# Editing a nanobody against a TfoX N-terminal domain-containing protein

The target was a TfoX N-terminal domain-containing protein from Burkholderiaceae.

Target sequence: MATRRPDPFIEHLLELMGPLAARIGPVTAKRMFGGHGLFYDGLMFALVSGGTCYLKADDATRGKFEAEGSEPFRYQSAKREVTMRHYLSLPPAALESPAAMTPWAKLAVEAALRLGNAG

Starting nanobody, numbered sequentially along the chain: QLQLVESGGGLVQPGGSLRLSCEASGFSFSIYTMYWYRQAPGKQRELVAFIDGDGFTDYADSVKGRFTISRDNAKNTVYLQMNSLRPEDTAIYYCAKDGLRRGVPVTYWGKGTPVTVSS

Predicted starting complex, target first:
């Protein structure tokens, strides 16, 4: 099957994460219902919904995102609005270059690993 | 070695319920996103639901409100509770996980468990 191109925003995010991927291994996007997930080795560390990228964050990193004005991901379930406290919006400055993106994407992968290991 | 073993499929009348299980081994289950896919005869395999390591879930529109994915990290098991079953839910259901094989992104599949919804 021919490769399907992701939308331009997803392609741009993957390009910005190139330096991280060079250090840790392939970062991939998977189309999901209302958006995309971004993955390292089966570990979801970001999601993209409504044109916004949200990065995984935990207690160790949440303050850094909040200092940049990041907001948690919220979505409507059948019964109520759900707030996903471990997914915070990407600071806009991170979209400016791979160098700007790398520290944020790295924090997200590390937070995802810590949250999984805390079990 | 990585294994995904589905169970719980069978024959059920429309309106009925089934709970599928997928027991995983050979990897650190709790940090990985787990998927349920299905494949009806003559059709392409389609994503039904996923659950990430942090407990975030989402569903195909065709099953929202009827199916619930969940996980029990202590048992290395992911579940799909299927309620209000319809004939169009008839398919082989597969548990899946993304990962790397020799540094290349791949999807690992279980053997599948058949579900038939029929009068």

All structures and binding changes here came from a model's predictions for each variant, not from measurements.

## CDR1 and CDR3 at the target's D41–G42 loop

The first design made the edit T33V in the binder's CDR1, where threonine rested against target F39 and shared a backbone-to-backbone hydrogen bond with target G42. With this edit, affinity was predicted to decrease, so the starting sequence remained the baseline. The model found no reliable binding pose. Valine is nearly threonine's shape, which suggests that the hydroxyl mattered, although the contacts did not show why.

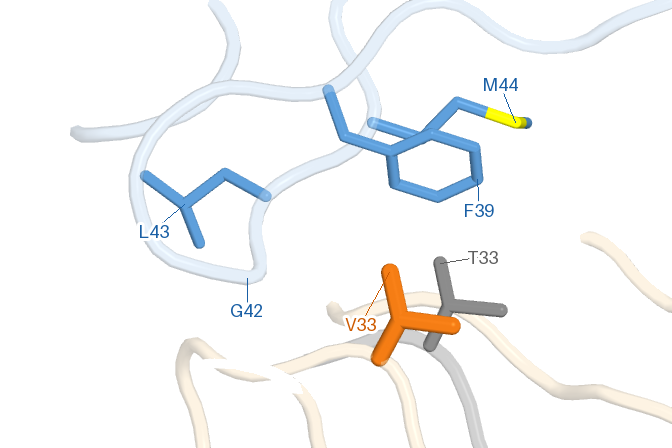
T33V near target F39 and G42, with the old side chain in gray, the new one in orange and target residues in blue. Each close-up shows one of several predicted models, with close polar atoms joined by dashes; the text follows the consensus of the predictions, so the two can differ.

L100P changed a CDR3 leucine that touched target P26 and D41 and made a backbone hydrogen bond to D41. Following the edit, modelled binding was reduced, and the complex became uncertain. Proline restricts the backbone and lacks an amide hydrogen, so it may have disturbed this part of the loop.

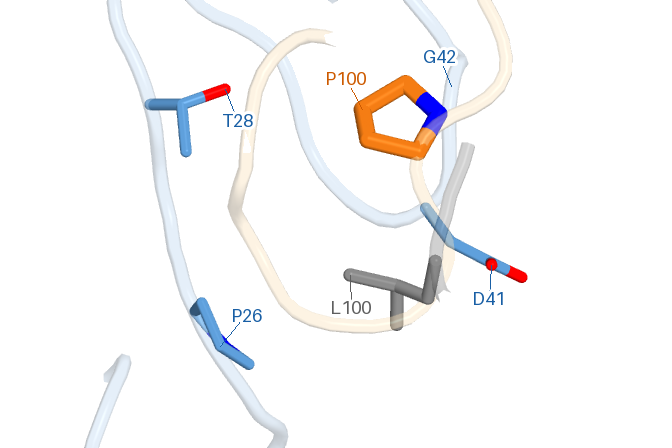
L100P beside target P26, D41 and G42.

## CDR2 and the surface around target K56

F56Q replaced a CDR2 ring that lay against target M44, L47 and M84. Introducing it lowered predicted affinity and left no dependable pose. A polar amide was probably a poor substitute among three hydrophobic side chains.

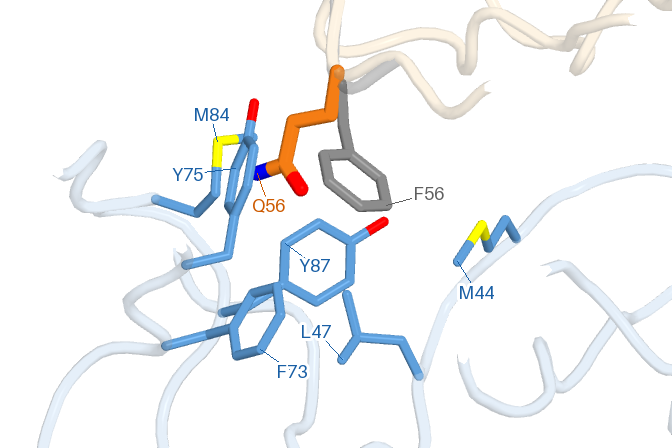
F56Q overlaid on the earlier pose, near target M44, L47 and M84.

The next design combined Y35D, D52F and P105H, one in each CDR. Binder Y35 had contacted target K30 and M32, and binder P105 had met target P26 and T28. Binder D52 had formed a salt bridge with target K56 and a hydrogen bond with target Y87. With all three edits, affinity was expected to fall. The binder could not be placed with confidence. Losing the salt bridge was a plausible cause, but no edit was isolated.

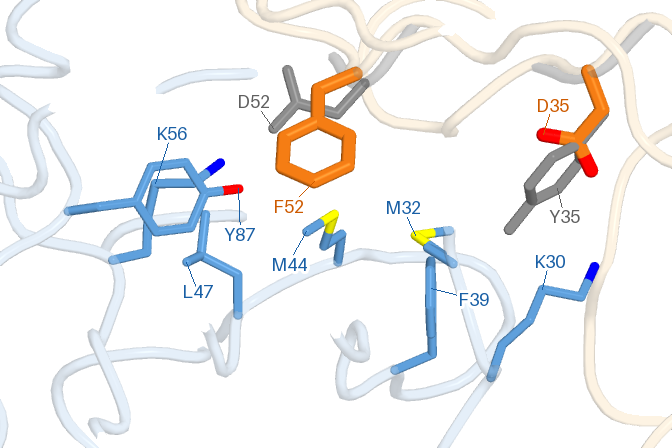
D52F and Y35D overlaid on the earlier pose, with target K30, M32, K56 and Y87.

D54S shortened a CDR2 aspartate that hydrogen-bonded to target H86. After this edit, predicted binding was greatly enhanced, and the design became the baseline. The serine sat against target K56 and L115, while binder F56 gained contact with target Y87. A small, uncharged side chain apparently fitted well enough to outweigh the lost hydrogen bond.

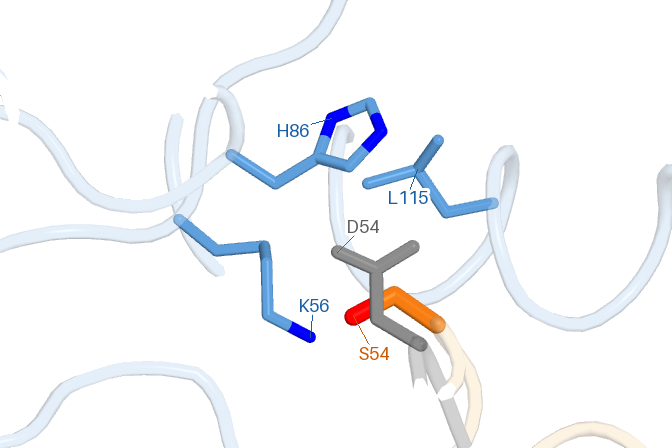
D54S among target K56, H86 and L115.

## The contacts with target T28 and G42

P105A removed the CDR3 proline ring that met target P26 and T28. Introducing it kept computed affinity about the same, and the baseline was unchanged. Alanine only grazed target T28, so the ring's contacts seemed to contribute little.

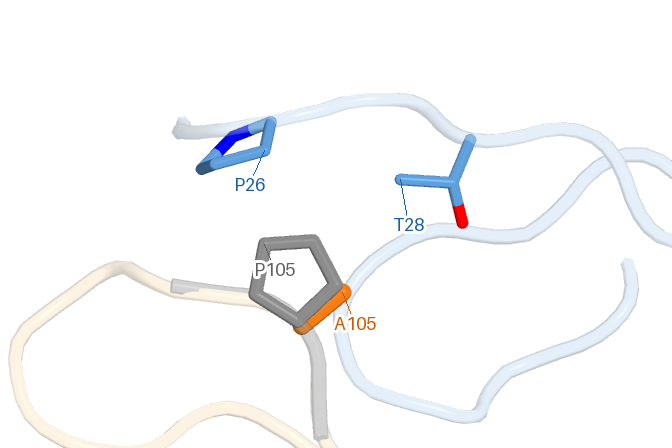
P105A next to target P26 and T28.

Y32L swapped out a CDR1 tyrosine that leaned on target D41 and G42. With leucine there, affinity was predicted to increase, and the edit joined D54S in the baseline. Leucine kept the contact with target G42, and neighbouring binder I31 now reached target L43. The smaller side chain may have let CDR1 settle into better hydrophobic packing.

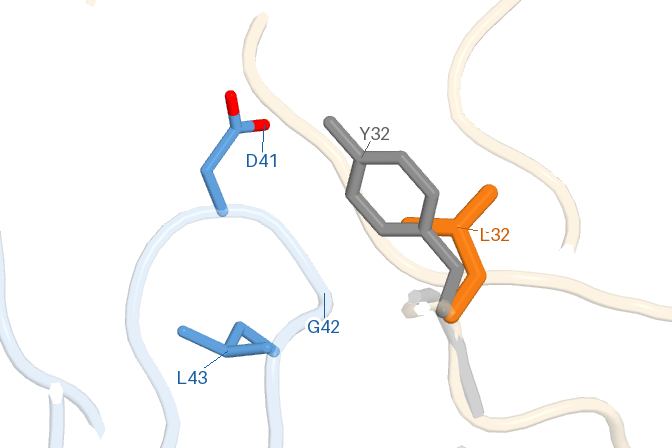
Y32L alongside target D41, G42 and L43.

## The patch around target F33

F50G removed a CDR2 side chain that covered target M32 and F33. Following the edit, modelled binding was sharply reduced. Glycine hardly reached either residue, and binder A60 also lost its contact with target F33. The ring probably supplied a nonpolar surface that held this patch together.

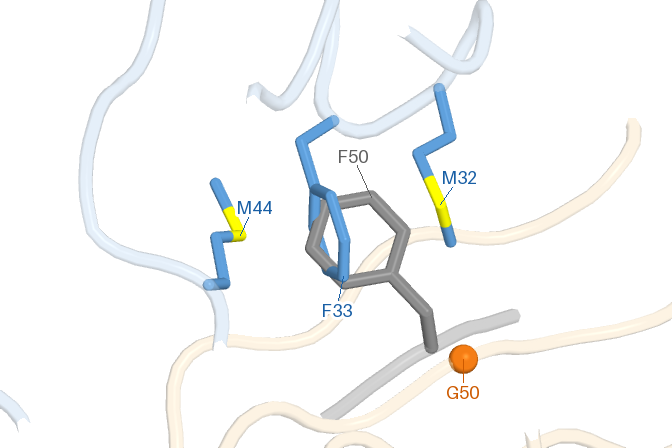
F50G facing target M32, F33 and M44.

D58Q, Y59V and P105A came together. In CDR2, D58 had rested on target F33 and Y59 had only brushed it, while in CDR3, P105 had touched target P26 and T28. Introducing the trio raised predicted affinity, and all three entered the baseline. Binder Q58 still met target F33, binder V59 remained marginal, and binder A105 contacted target T28. P105A alone had been neutral on an earlier baseline, which hinted at a role for the CDR2 edits, but the contacts did not explain the gain.

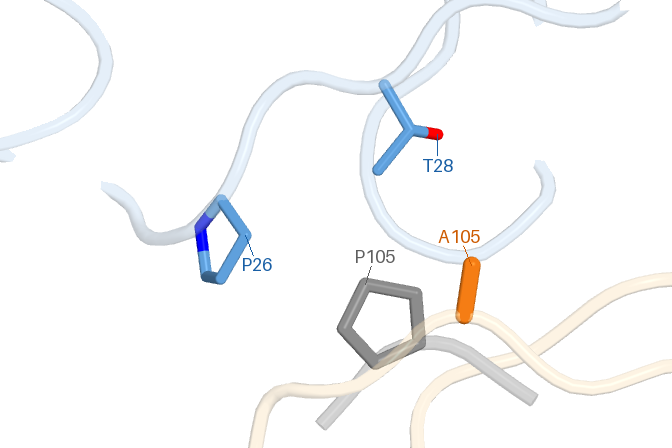
P105A with target P26 and T28.

## CDR2 positions 54 and 56

F56P replaced the binder ring that by now nestled among target L47, F73, Y75, M84 and Y87. With proline there, affinity was expected to drop steeply. Of those partners, only M84 remained. Binder L47 also lost contact with target M32, as did binder S54 with target K56. Together with F56Q, this suggested that the cluster needed a large hydrophobic partner.

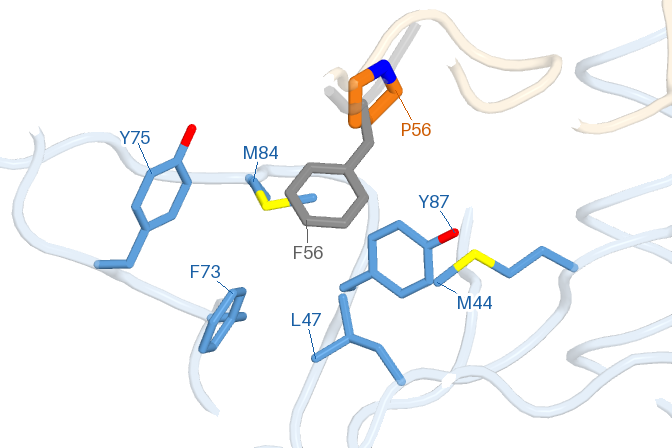
F56P amid target L47, F73, Y75, M84 and Y87.

S54N enlarged the binder serine lying against target K56 and L115. After the edit, computed binding was much weaker. Asparagine kept both contacts and added a hydrogen bond to target K56, while binder A105 lost its contact with target T28. The new bond apparently could not make up for the added bulk.

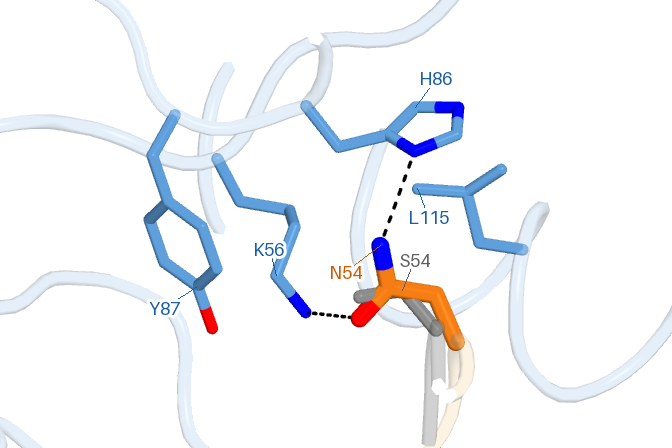
S54N near target K56, H86, Y87 and L115.

S54T added just a methyl group to the same serine beside target K56 and L115. Introducing it greatly lowered predicted affinity. Threonine touched the same two residues, so the contacts offered no explanation. Since aspartate, asparagine and threonine all trailed serine by a wide margin, limited room was a reasonable inference.

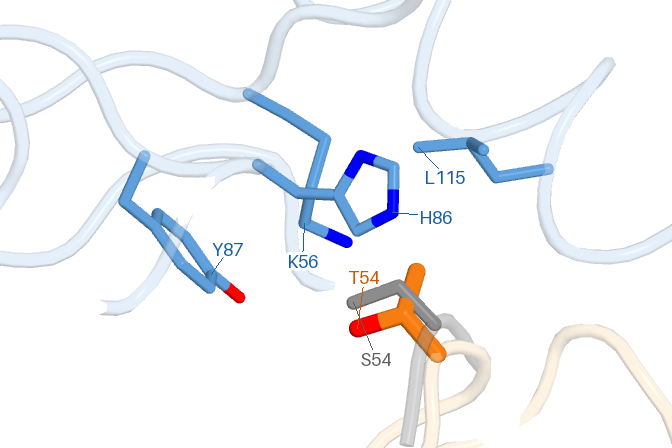
S54T near target K56, H86, Y87 and L115.

## Contacts across the three CDRs

Another design combined L32S, Q58L and D98G. Binder L32 had touched target G42, binder Q58 had met target F33, and binder D98 had formed a salt bridge from CDR3 to target K30. With these edits, affinity was predicted to decrease sharply, and no trustworthy pose emerged. Removing the charge pair may have hurt, but its effect could not be separated from the other two changes.

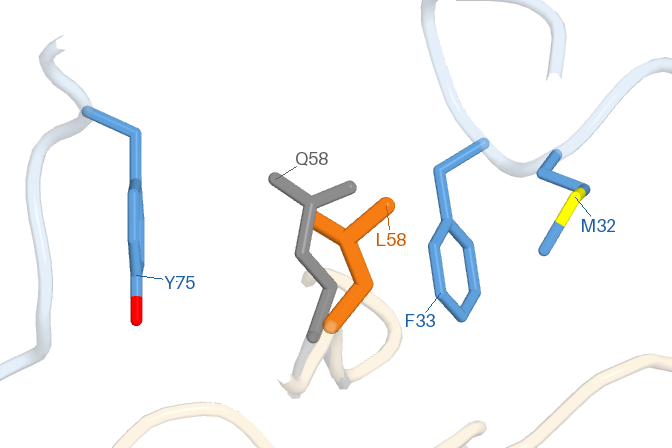
Q58L overlaid on the earlier pose, beside target M32, F33 and Y75.

T33Y put a large ring in place of the CDR1 threonine that contacted target F39 and bonded to the backbone of target G42. Following the edit, modelled binding was greatly reduced, and the binder's placement became uncertain. Considered alongside T33V, this suggested that the site favored threonine's combination of compactness and polarity.

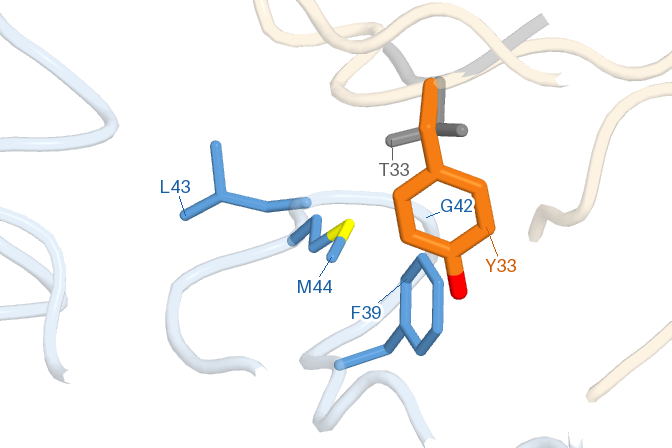
T33Y overlaid on the earlier pose, near target F39, G42, L43 and M44.

S30Y changed a CDR1 serine that hydrogen-bonded to the backbone of target G116. Introducing it lowered computed affinity substantially. Tyrosine lost that bond and merely skimmed target G116 and G119, and binder S54 lost contact with target K56. The ring was probably too long to reproduce serine's close approach to the end of the target helix.

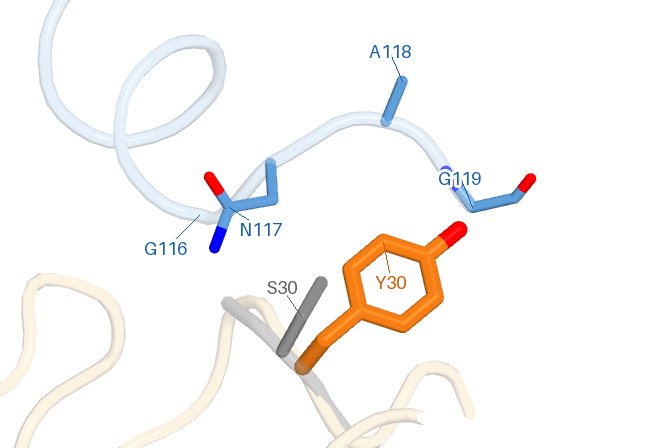
S30Y beside target G116, N117, A118 and G119.

F50H exchanged the CDR2 phenylalanine over target M32 and F33 for a smaller, more polar ring. With histidine there, affinity was expected to fall far below the baseline's. The model gave no convincing complex. Glycine had fared poorly too, implying that this patch called for both bulk and hydrophobicity.

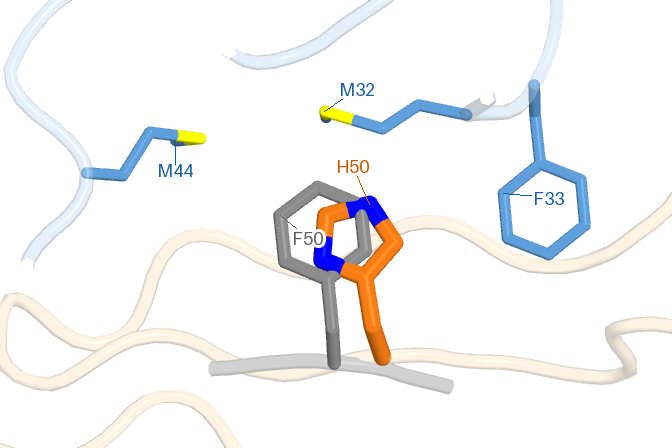
F50H overlaid on the earlier pose, facing target M32, F33 and M44.

S54D, F56Y and R101E were made together. Binder S54 had contacted target K56 and L115, binder F56 had occupied the cluster around target F73 and Y75, and R101 in CDR3 had no consistent partner. Following these edits, predicted binding was much reduced, with no reliable pose to inspect. Restoring aspartate undid an earlier gain and was a likely contributor, though the added hydroxyl and the charge reversal were never tested alone.

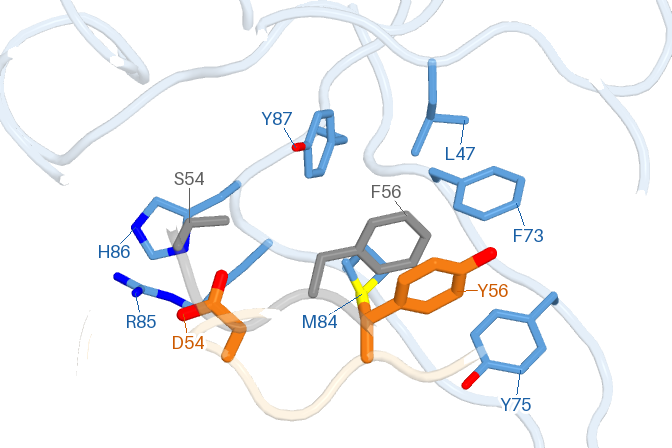
F56Y and S54D overlaid on the earlier pose, with target F73, Y75, M84, H86 and Y87.

## What this target wants from a binder

The best design carried Y32L, D54S, D58Q, Y59V and P105A. It was predicted to bind far better than the starting nanobody, with a confidently modelled interface.

Final sequence: QLQLVESGGGLVQPGGSLRLSCEASGFSFSILTMYWYRQAPGKQRELVAFIDGSGFTQVADSVKGRFTISRDNAKNTVYLQMNSLRPEDTAIYYCAKDGLRRGVAVTYWGKGTPVTVSS

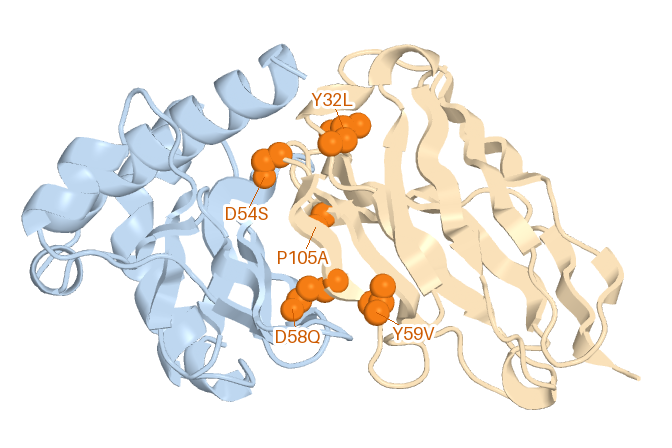
The final complex, with the target in pale blue, the binder in pale orange and side chains that differ from the start as orange spheres.

The predictions favored two large hydrophobic anchors in CDR2: F50 against target M32 and F33, and F56 among target L47, F73, Y75, M84 and Y87. They also favored small polar residues at binder positions 30, 33 and 54: serine at the backbone of target G116, threonine beside target F39, and serine against target K56 and L115. At binder position 32, leucine did better than tyrosine, while position 105 accepted either proline or alanine.

The best design also retained salt bridges from binder D52 to target K56 and from binder D98 to target K30, although these aspartates were only ever edited in combinations. Binder L100 kept its backbone hydrogen bond to target D41.

The changes to avoid, by these predictions, were polar or much smaller replacements for the two phenylalanines, proline at binder position 100, tyrosine at 30 or 33, valine at 33, and even modest extra bulk at 54.